# A minibinder against a halobacterial DUF234 domain-containing protein

The binder covers a mostly helical face of the target, a DUF234 domain-containing protein from Halobacteria. This surface is rich in aromatic and aliphatic side chains, with a few charged residues among them. The 63-residue minibinder lays two helices across it.

Target sequence: RYGLNEPLFRFWFRYVYGQENKLAQLGDDAFEELIAPSFSDYMGQMFEIVCQNALPSLIPKTYHGIGYWWYKHHELDVVGLASDGTLVAGECKYTTRKMNEGDLADLERSAAQVDWTPPEGGKPTYHYCCFARSGFSDGLQAVAEERSDVSLFTPNDIVKE

Starting binder: MRRPRARFSADPDADPEESVREFLSAVLTADDDESKEILRSLFDFLVENRSPGVPLGLVVEFD

Backbone model:
């Protein structure tokens, strides 16, 4: 993980570096032919990185590590391993759809698959974060109001730190 | 409210963290058309000022 410079590096590497022949061929059409078709994919990746970097400000804890996690068919867009024994697990959606209770259930299921023993031993305590560009269903909002282990964030929350 | 048009430049003496934060904030909070416009400006800058490595001292300014 390279912090907040990583989105710029990824943009440069994906679209600019080593593209001399395509840039010469496409001229003024280069952006529309190279970047526009994968815009949504790039934005989703950028959003995940920014959410990971914002985590210590949004959920204040001392983290041993923050990043992306995957194993077999399970993925966590954000995972933070806190010194207090909390596993903070996050799902990022940079789409036009609202996140809902099903997304939270999937996040909970994936978080349970992480093989991590807290510093003091035993089982992790879990905190779940939902990061969504387009907000949250009424049901998920109600869950977050009732449960202290669920937090919901939009881009405005995330970029403010 | 619409964000002003983005312009990119290189300044080796600039604080890169502030500019990167402003860029990310603008891109992530805008609608898709505005975000594409910002990325187009970045793309045009990187192509025009082609460098063998990752841009250093990148500065973004909004009109």
């Amino acid at each position: 993980r390279y912090g907040l410079n990583e989105p710029l590096f990824r943009f440069w590497f994906r679209y600019v570096y080593g593209q001399e022949n395509k840039l010469a061929q496409l001229g003024d059409d280069a952006f529309e032919e190279l970047i526009a078709p994968s815009f949504s994919d790039y934005m989703g990746q950028m959003f995940e990185i920014v959410c990971q970097n914002a985590l210590p400000s949004l959920i204040p804890k001392t983290y041993h590590g923050i990043g992306y996690w995957w194993y077999k068919h399970h993925e966590l867009d954000v995972v933070g391993l806190a010194s207090d024994g909390t596993l903070v697990a996050g799902e990022c959606k940079y789409t036009t759809r609202k996140m809902n209770e099903g997304d939270l259930a999937d996040l909970e299921r994936s978080a349970a698959q992480v093989d991590w023993t807290p510093p003091e031993g035993g089982k992790p305590t879990y905190h779940y974060c939902c990061f969504a560009r387009s907000g949250f269903s009424d049901g998920l909002q109600a869950v977050a109001e009732e449960r202290s282990d669920v937090s919901l964030f939009t881009p405005n929350d995330i970029v403010k730190e | 409210m619409r964000r002003p048009r983005a312009r990119f430049s290189a300044d080796p003496d600039a604080d890169p963290e502030e500019s990167v934060r402003e860029f990310l904030s603008a891109v992530l909070t805008a609608d898709d058309d505005e975000s594409k416009e910002i990325l187009r400006s970045l793309f045009d800058f990187l192509v025009e000022n082609r460098s063998p490595g990752v841009p250093l001292g990148l500065v973004v300014e909004f009109d």

All structures and binding outcomes described here come from a structure prediction model, not from experiment. Each candidate carries one or more swaps in the binder and is compared with the parent, the best design up to that point.

## Val27Glu, Lys36Arg and Arg50Tyr

Together, these swaps are predicted to be severely damaging, and the model cannot place the binder reliably. In the parent, binder Val27 rests against target Met43 and Met46, binder Lys36 lies along target Phe31 and Phe39, and binder Arg50 grazes target Leu23. Burying a glutamate against methionines is a plausible cause, though the swaps cannot be separated. The starting design remains the parent.

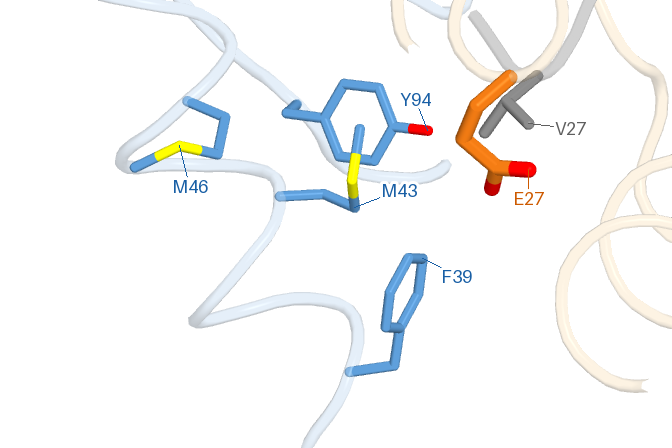
Val27Glu near target Phe39, Met43, Met46 and Tyr94, with the old side chain gray, the new one orange and target residues blue. In every panel, a dashed line is a polar contact in that particular model; the text counts only contacts that most of the models share.

## Lys36Arg and Arg40Lys

Predicted affinity decreases with this pair. Both positions on the binder's second helix stay positive, but Arg36 keeps target Phe39 while losing Phe31. Binder Lys40 still meets target Phe31 but lacks the arginine's salt bridge to target Glu32. Either loss could contribute, since equal charge does not mean equal reach or shape. Neither swap is kept.

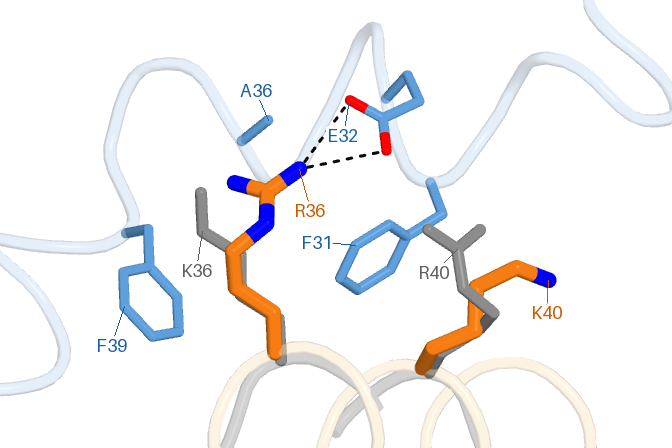
Lys36Arg and Arg40Lys with target Phe31, Glu32, Ala36 and Phe39.

## Arg50Gln and Leu58Phe

This candidate is predicted to be tolerated, with no real gain. Binder loop position 50 trades a glancing touch on target Leu23 for contact with Val16, and strand position 58 meets target Leu8 as either leucine or phenylalanine. Binder Phe23 loses target Met46, apparently at little cost. The parent stays.

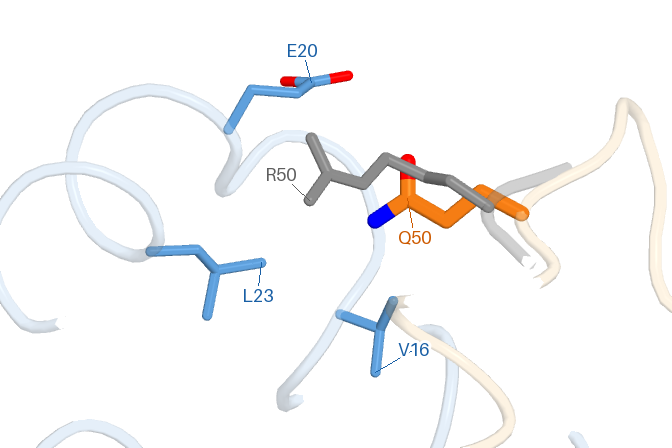
Arg50Gln with target Val16, Glu20 and Leu23.

## Arg21Glu

Arg21Glu leaves predicted affinity about the same. Binder Arg21, on the first helix, only skims target Leu4 and Glu161, and the glutamate skims Leu4 alone. Such a marginal position may explain why reversing the charge matters so little. The swap is not adopted.

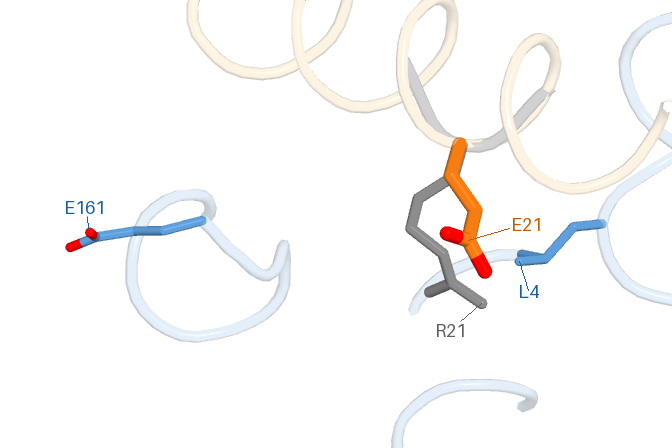
Arg21Glu with target Leu4 and Glu161.

## Phe23Met and Phe43Met

These swaps are expected to reduce affinity. Binder Phe23 sits against target Leu8 and Met46, whereas Met23 has no consistent partner. Binder Met43 keeps target Phe11, Ala30, Phe31 and Ile35 but gives up Tyr15, Val16 and Leu23. Flexible methionines may fill the space between the proteins less well, although the loss cannot be assigned to either position. Both are dropped.

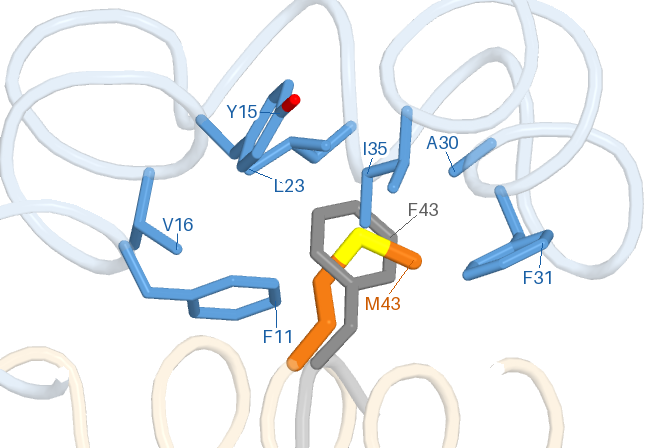
Phe43Met with target Phe11, Tyr15, Val16, Leu23, Ala30, Phe31 and Ile35.

## Glu17Asp, Leu56Phe and Phe62Tyr

This combination is predicted to be advantageous. Binder positions 17 and 62 have no lasting target contact before or after, while the larger Phe56 just reaches target Leu8. Nearby, binder Pro52 replaces Val54 against target Phe9 and Trp12, and binder Phe43 loses target Tyr15. A better-seated loop might account for the gain, but no single swap can be credited. This candidate becomes the parent.

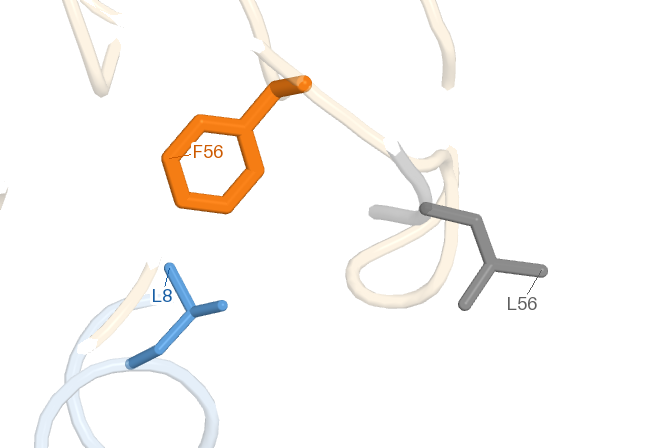
Leu56Phe near target Leu8, with the old binder laid onto the new pose.

## Ser51Leu

Ser51Leu is predicted to be damaging. Serine and leucine both merely brush target Trp12, so the contacts do not explain the result. A small polar residue may better suit the binder loop next to Pro52. Ser51 stays.

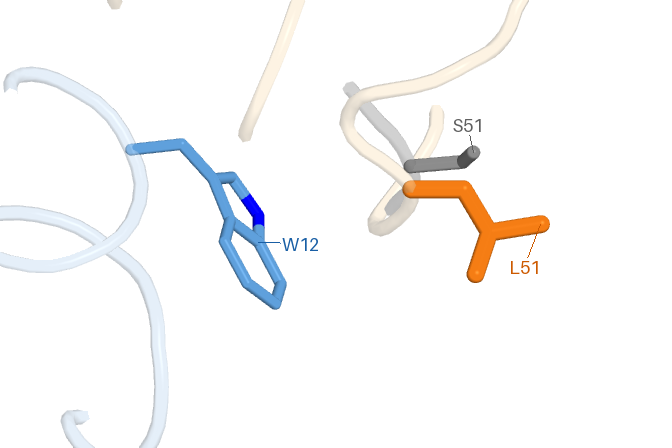
Ser51Leu beside target Trp12.

## Leu24Lys, Ala30Glu and Phe56Trp

Predicted affinity decreases sharply for this candidate, and no dependable binding arrangement emerges. In the parent, binder Leu24 nestles among target Leu4, Pro7, Met46 and Val50, a nonpolar site poorly suited to lysine. Binder Ala30 makes a backbone hydrogen bond to target Arg133, and binder Phe56 lightly touches target Leu8. The lysine is the likeliest cause on chemical grounds, but it is not isolated. All three are discarded.

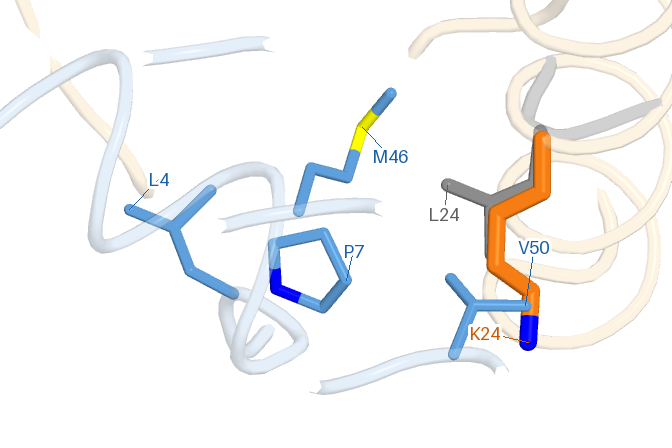
Leu24Lys with target Leu4, Pro7, Met46 and Val50.

## Arg21Glu, Asp31Phe and Leu46Pro

These swaps are expected to reduce affinity greatly, and the binder's placement becomes uncertain. Binder Leu46 normally lies against target Phe11, Trp12 and Val16. Proline would remove much of that packing and, lacking a backbone NH, could disrupt the second helix. Arg21Glu was neutral alone in the earlier parent, and binder Asp31 only grazes target Arg133, so suspicion falls mainly on the proline. The parent is unchanged.

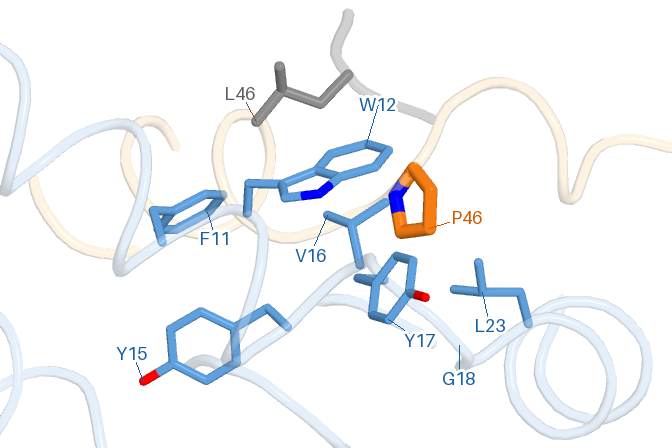
Leu46Pro with target Phe11, Trp12, Tyr15, Val16, Tyr17, Gly18 and Leu23, the variant laid onto the earlier design's pose.

## Val20Ile, Phe43Leu and Arg50Gly

The three swaps are predicted to be tolerated, with affinity essentially unchanged. Binder Ile20 adds target Leu8 to the valine's partners, Leu4 and Asn5. Binder Leu43 holds target Phe11, Ala30, Phe31 and Ile35 but releases Val16 and Leu23, and binder Gly50 still skims target Trp12. Gains and losses may cancel, or each may be minor. None is carried forward.

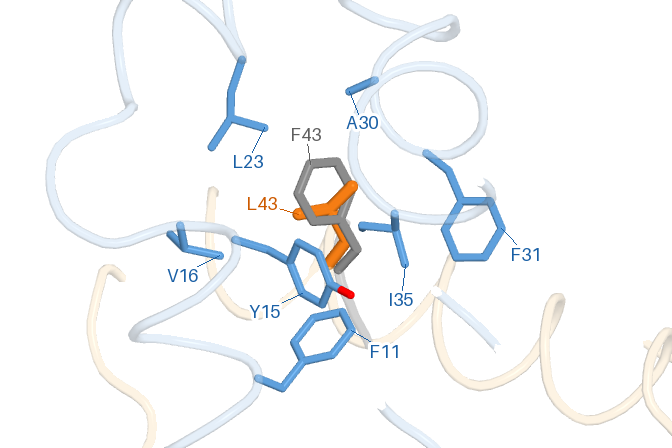
Phe43Leu with target Phe11, Tyr15, Val16, Leu23, Ala30, Phe31 and Ile35.

## Leu39Gly

Predicted affinity decreases with Leu39Gly. Binder Leu39 fills an aromatic pocket formed by target Phe11, Phe31, Phe39 and Tyr42, which glycine can hardly reach. Binder Asp32 and Ser35 also lose target Phe39, and binder Lys36 loses Phe31. The leucine probably anchors this stretch, and glycine may loosen the helix as well. Leu39 is retained.

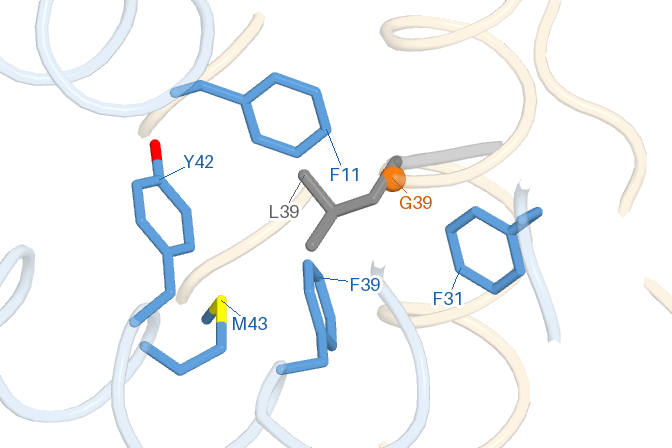
Leu39Gly with target Phe11, Phe31, Phe39, Tyr42 and Met43.

## Ser9Thr and Phe43Leu

This pair is expected to enhance affinity. Position 9, on the binder's first strand, stays clear of the target. Binder Leu43 again keeps target Phe11, Ala30, Phe31 and Ile35 while losing Val16 and Leu23, so the contacts offer no reason for the gain. Threonine's preference for strands may help the fold, but Phe43Leu has appeared only in company and neither swap is isolated. Both enter the new parent.

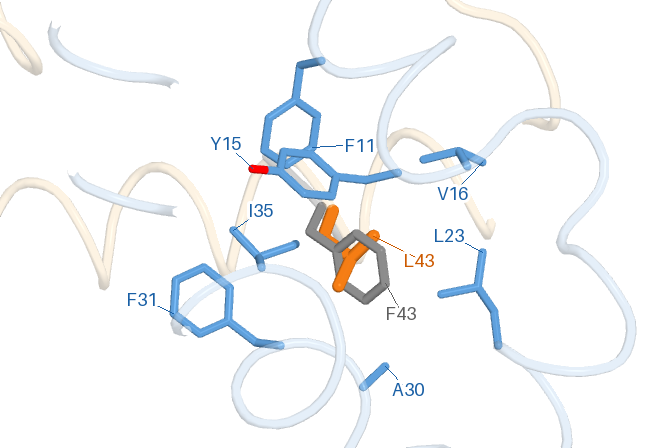
Phe43Leu with target Phe11, Tyr15, Val16, Leu23, Ala30, Phe31 and Ile35.

## Glu61Ser

Predicted affinity increases with Glu61Ser. Neither side chain at this position on the binder's second strand engages the target. Elsewhere, binder Arg21 gains a hydrogen bond to the backbone of target Glu161, while binder Phe23 loses target Met46 and binder Leu39 loses target Phe31. The benefit appears indirect, perhaps through the fold or the removal of a negative charge. This candidate takes over as parent.

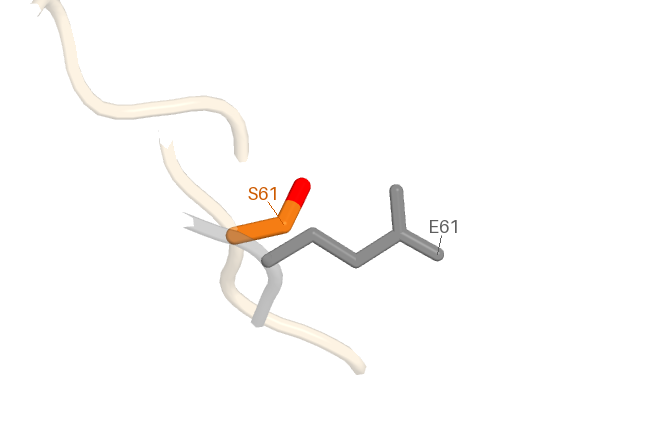
Glu61Ser, with no target residue close enough to be drawn.

## Glu34Gly and Ser41Ala

The pair is predicted to be damaging. Both positions lie on the binder's second helix and make no regular target contact in either form. Binder Arg21 loses its hydrogen bond to target Glu161, while binder Leu39 regains target Phe31. Glycine tends to destabilize helices and alanine to favor them, which points tentatively to Gly34. The parent stands.

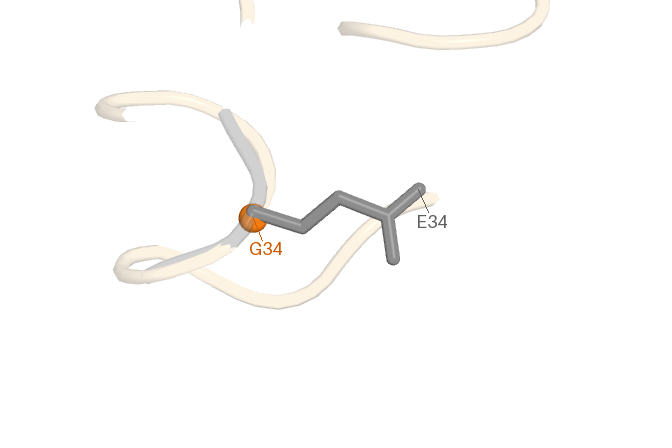
Glu34Gly, with no target residue near enough to show.

## Arg40Ser and Phe56His

For these swaps, predicted affinity decreases steeply. Binder Ser40 still meets target Phe31, and binder His56 loses the phenylalanine's light touch on target Leu8. Binder Leu42 also comes away from target Leu8, binder Pro52 from target Phe9 and binder Arg21 from target Glu161, although other contacts form. The short serine, the more polar histidine or both may unsettle the binder's seating. Neither is kept.

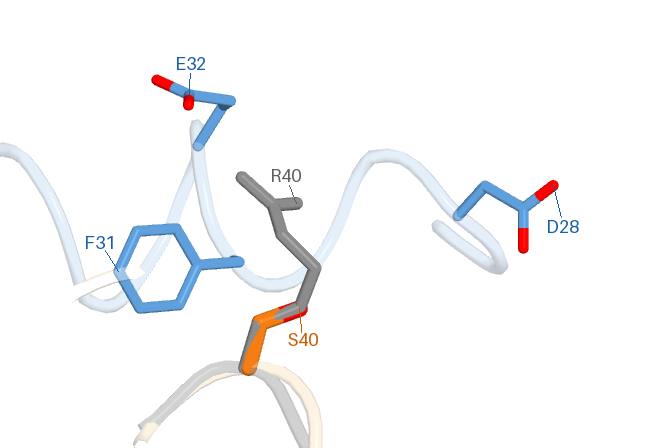
Arg40Ser with target Asp28, Phe31 and Glu32.

## Pro4Leu, Glu22Lys and Arg50Gly

This candidate is predicted to be tolerated, performing much like the parent. Binder positions 4 and 22 remain out of contact. Binder Arg50 only brushes target Trp12 and Glu20, while Gly50 forms a backbone hydrogen bond to Trp12. Binder Arg21 loses its bond to target Glu161, so these peripheral exchanges may offset each other. The swaps are left behind.

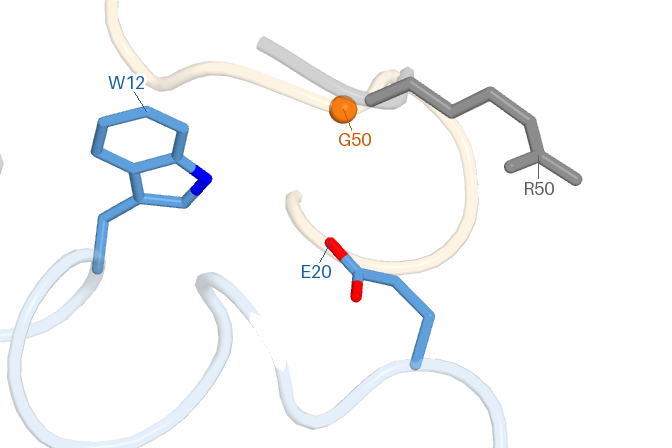
Arg50Gly with target Trp12 and Glu20.

## Glu34Gly

On its own, Glu34Gly is expected to reduce affinity. Neither residue contacts the target, and binder Arg21 keeps its hydrogen bond this time, so lost contacts are not the explanation. Glycine probably weakens the helix that presents binder Leu39, Leu42, Leu43 and Leu46. This swap could also account for the earlier decline alongside Ser41Ala. Glu34 stays.

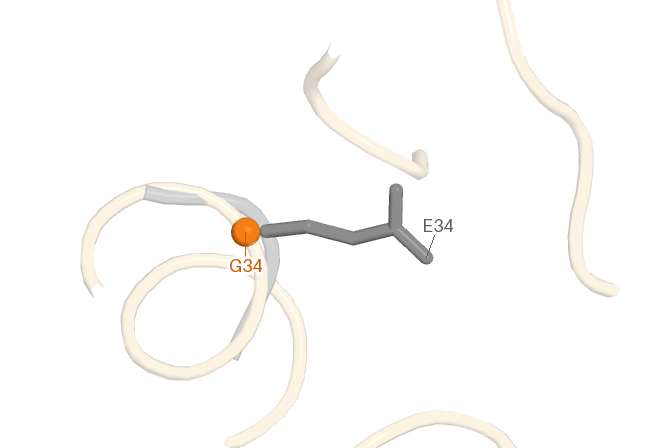
Glu34Gly, with no target residue within drawing range.

## Ser41Ala, Arg50Gly and Asp63Glu

Predicted affinity holds steady with this combination. Binder positions 41 and 63 stay off the target, and binder Gly50 just skims target Trp12. The hydrogen bond from binder Arg21 to target Glu161 disappears again without a net penalty, suggesting that it is dispensable. The parent is retained.

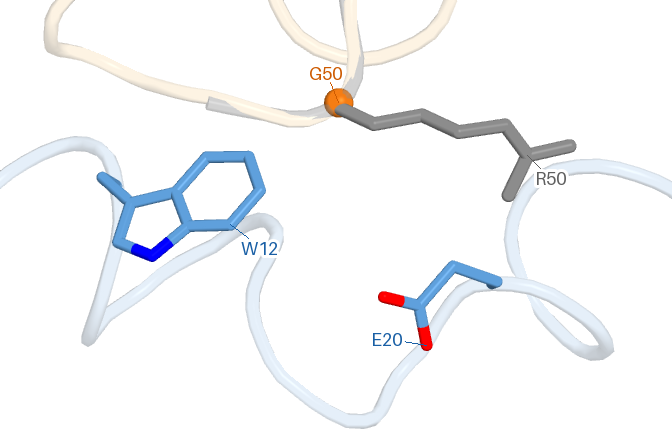
Arg50Gly beside target Trp12 and Glu20.

## The resulting design

The best design overall is the Glu61Ser candidate, which carries Ser9Thr, Glu17Asp, Phe43Leu, Leu56Phe, Glu61Ser and Phe62Tyr. Its predicted affinity is far higher than the starting binder's, and its interface is modelled with confidence.

Final binder: MRRPRARFTADPDADPDESVREFLSAVLTADDDESKEILRSLLDFLVENRSPGVPFGLVVSYD

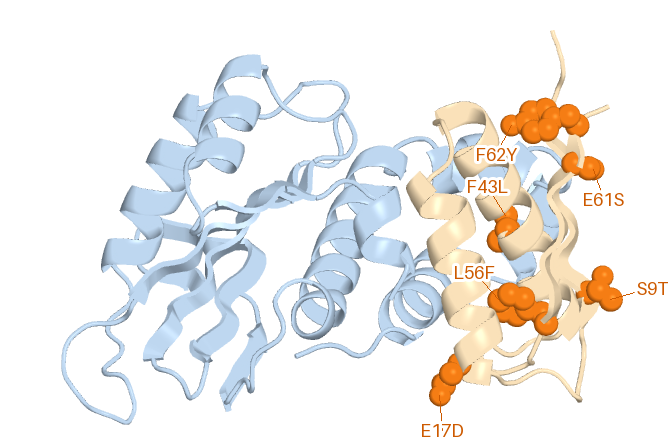
The whole final complex, with the target pale blue, the binder pale orange and side chains that differ from the start as orange spheres.

## What this target wants from a binder

The predictions favor two intact helices presenting nonpolar side chains. On the first, binder Val20, Leu24, Val27 and Leu28 cover the target patch that includes Leu4, Pro7, Met43, Met46, Phe47 and Val50. On the second, binder Leu39 needs enough hydrophobic bulk for target Phe11, Phe39 and Tyr42, while binder Leu42, Leu43 and Leu46 extend the packing over target Leu8, Phe11, Trp12, Val16 and Ile35. Position 43 need not be aromatic. Binder Pro52 rests on target Phe9 and Trp12.

Polar contacts persist at the edge, though none is tested alone. Binder Leu28 makes a backbone hydrogen bond to target Tyr94, and binder Ala30 and Asp32 hold target Arg133 through a backbone hydrogen bond and a salt bridge.

The predictions disfavor glycine at binder positions 34 and 39 and leucine at 51. With less certainty, because the swaps came in groups, they argue against charges at 24 or 27, proline at 46, methionines at 23 and 43, and replacing Arg40 or Phe56. Position 50 appears permissive. Most retained swaps lie outside the interface, which suggests that the scaffold supporting the contacts deserves attention too.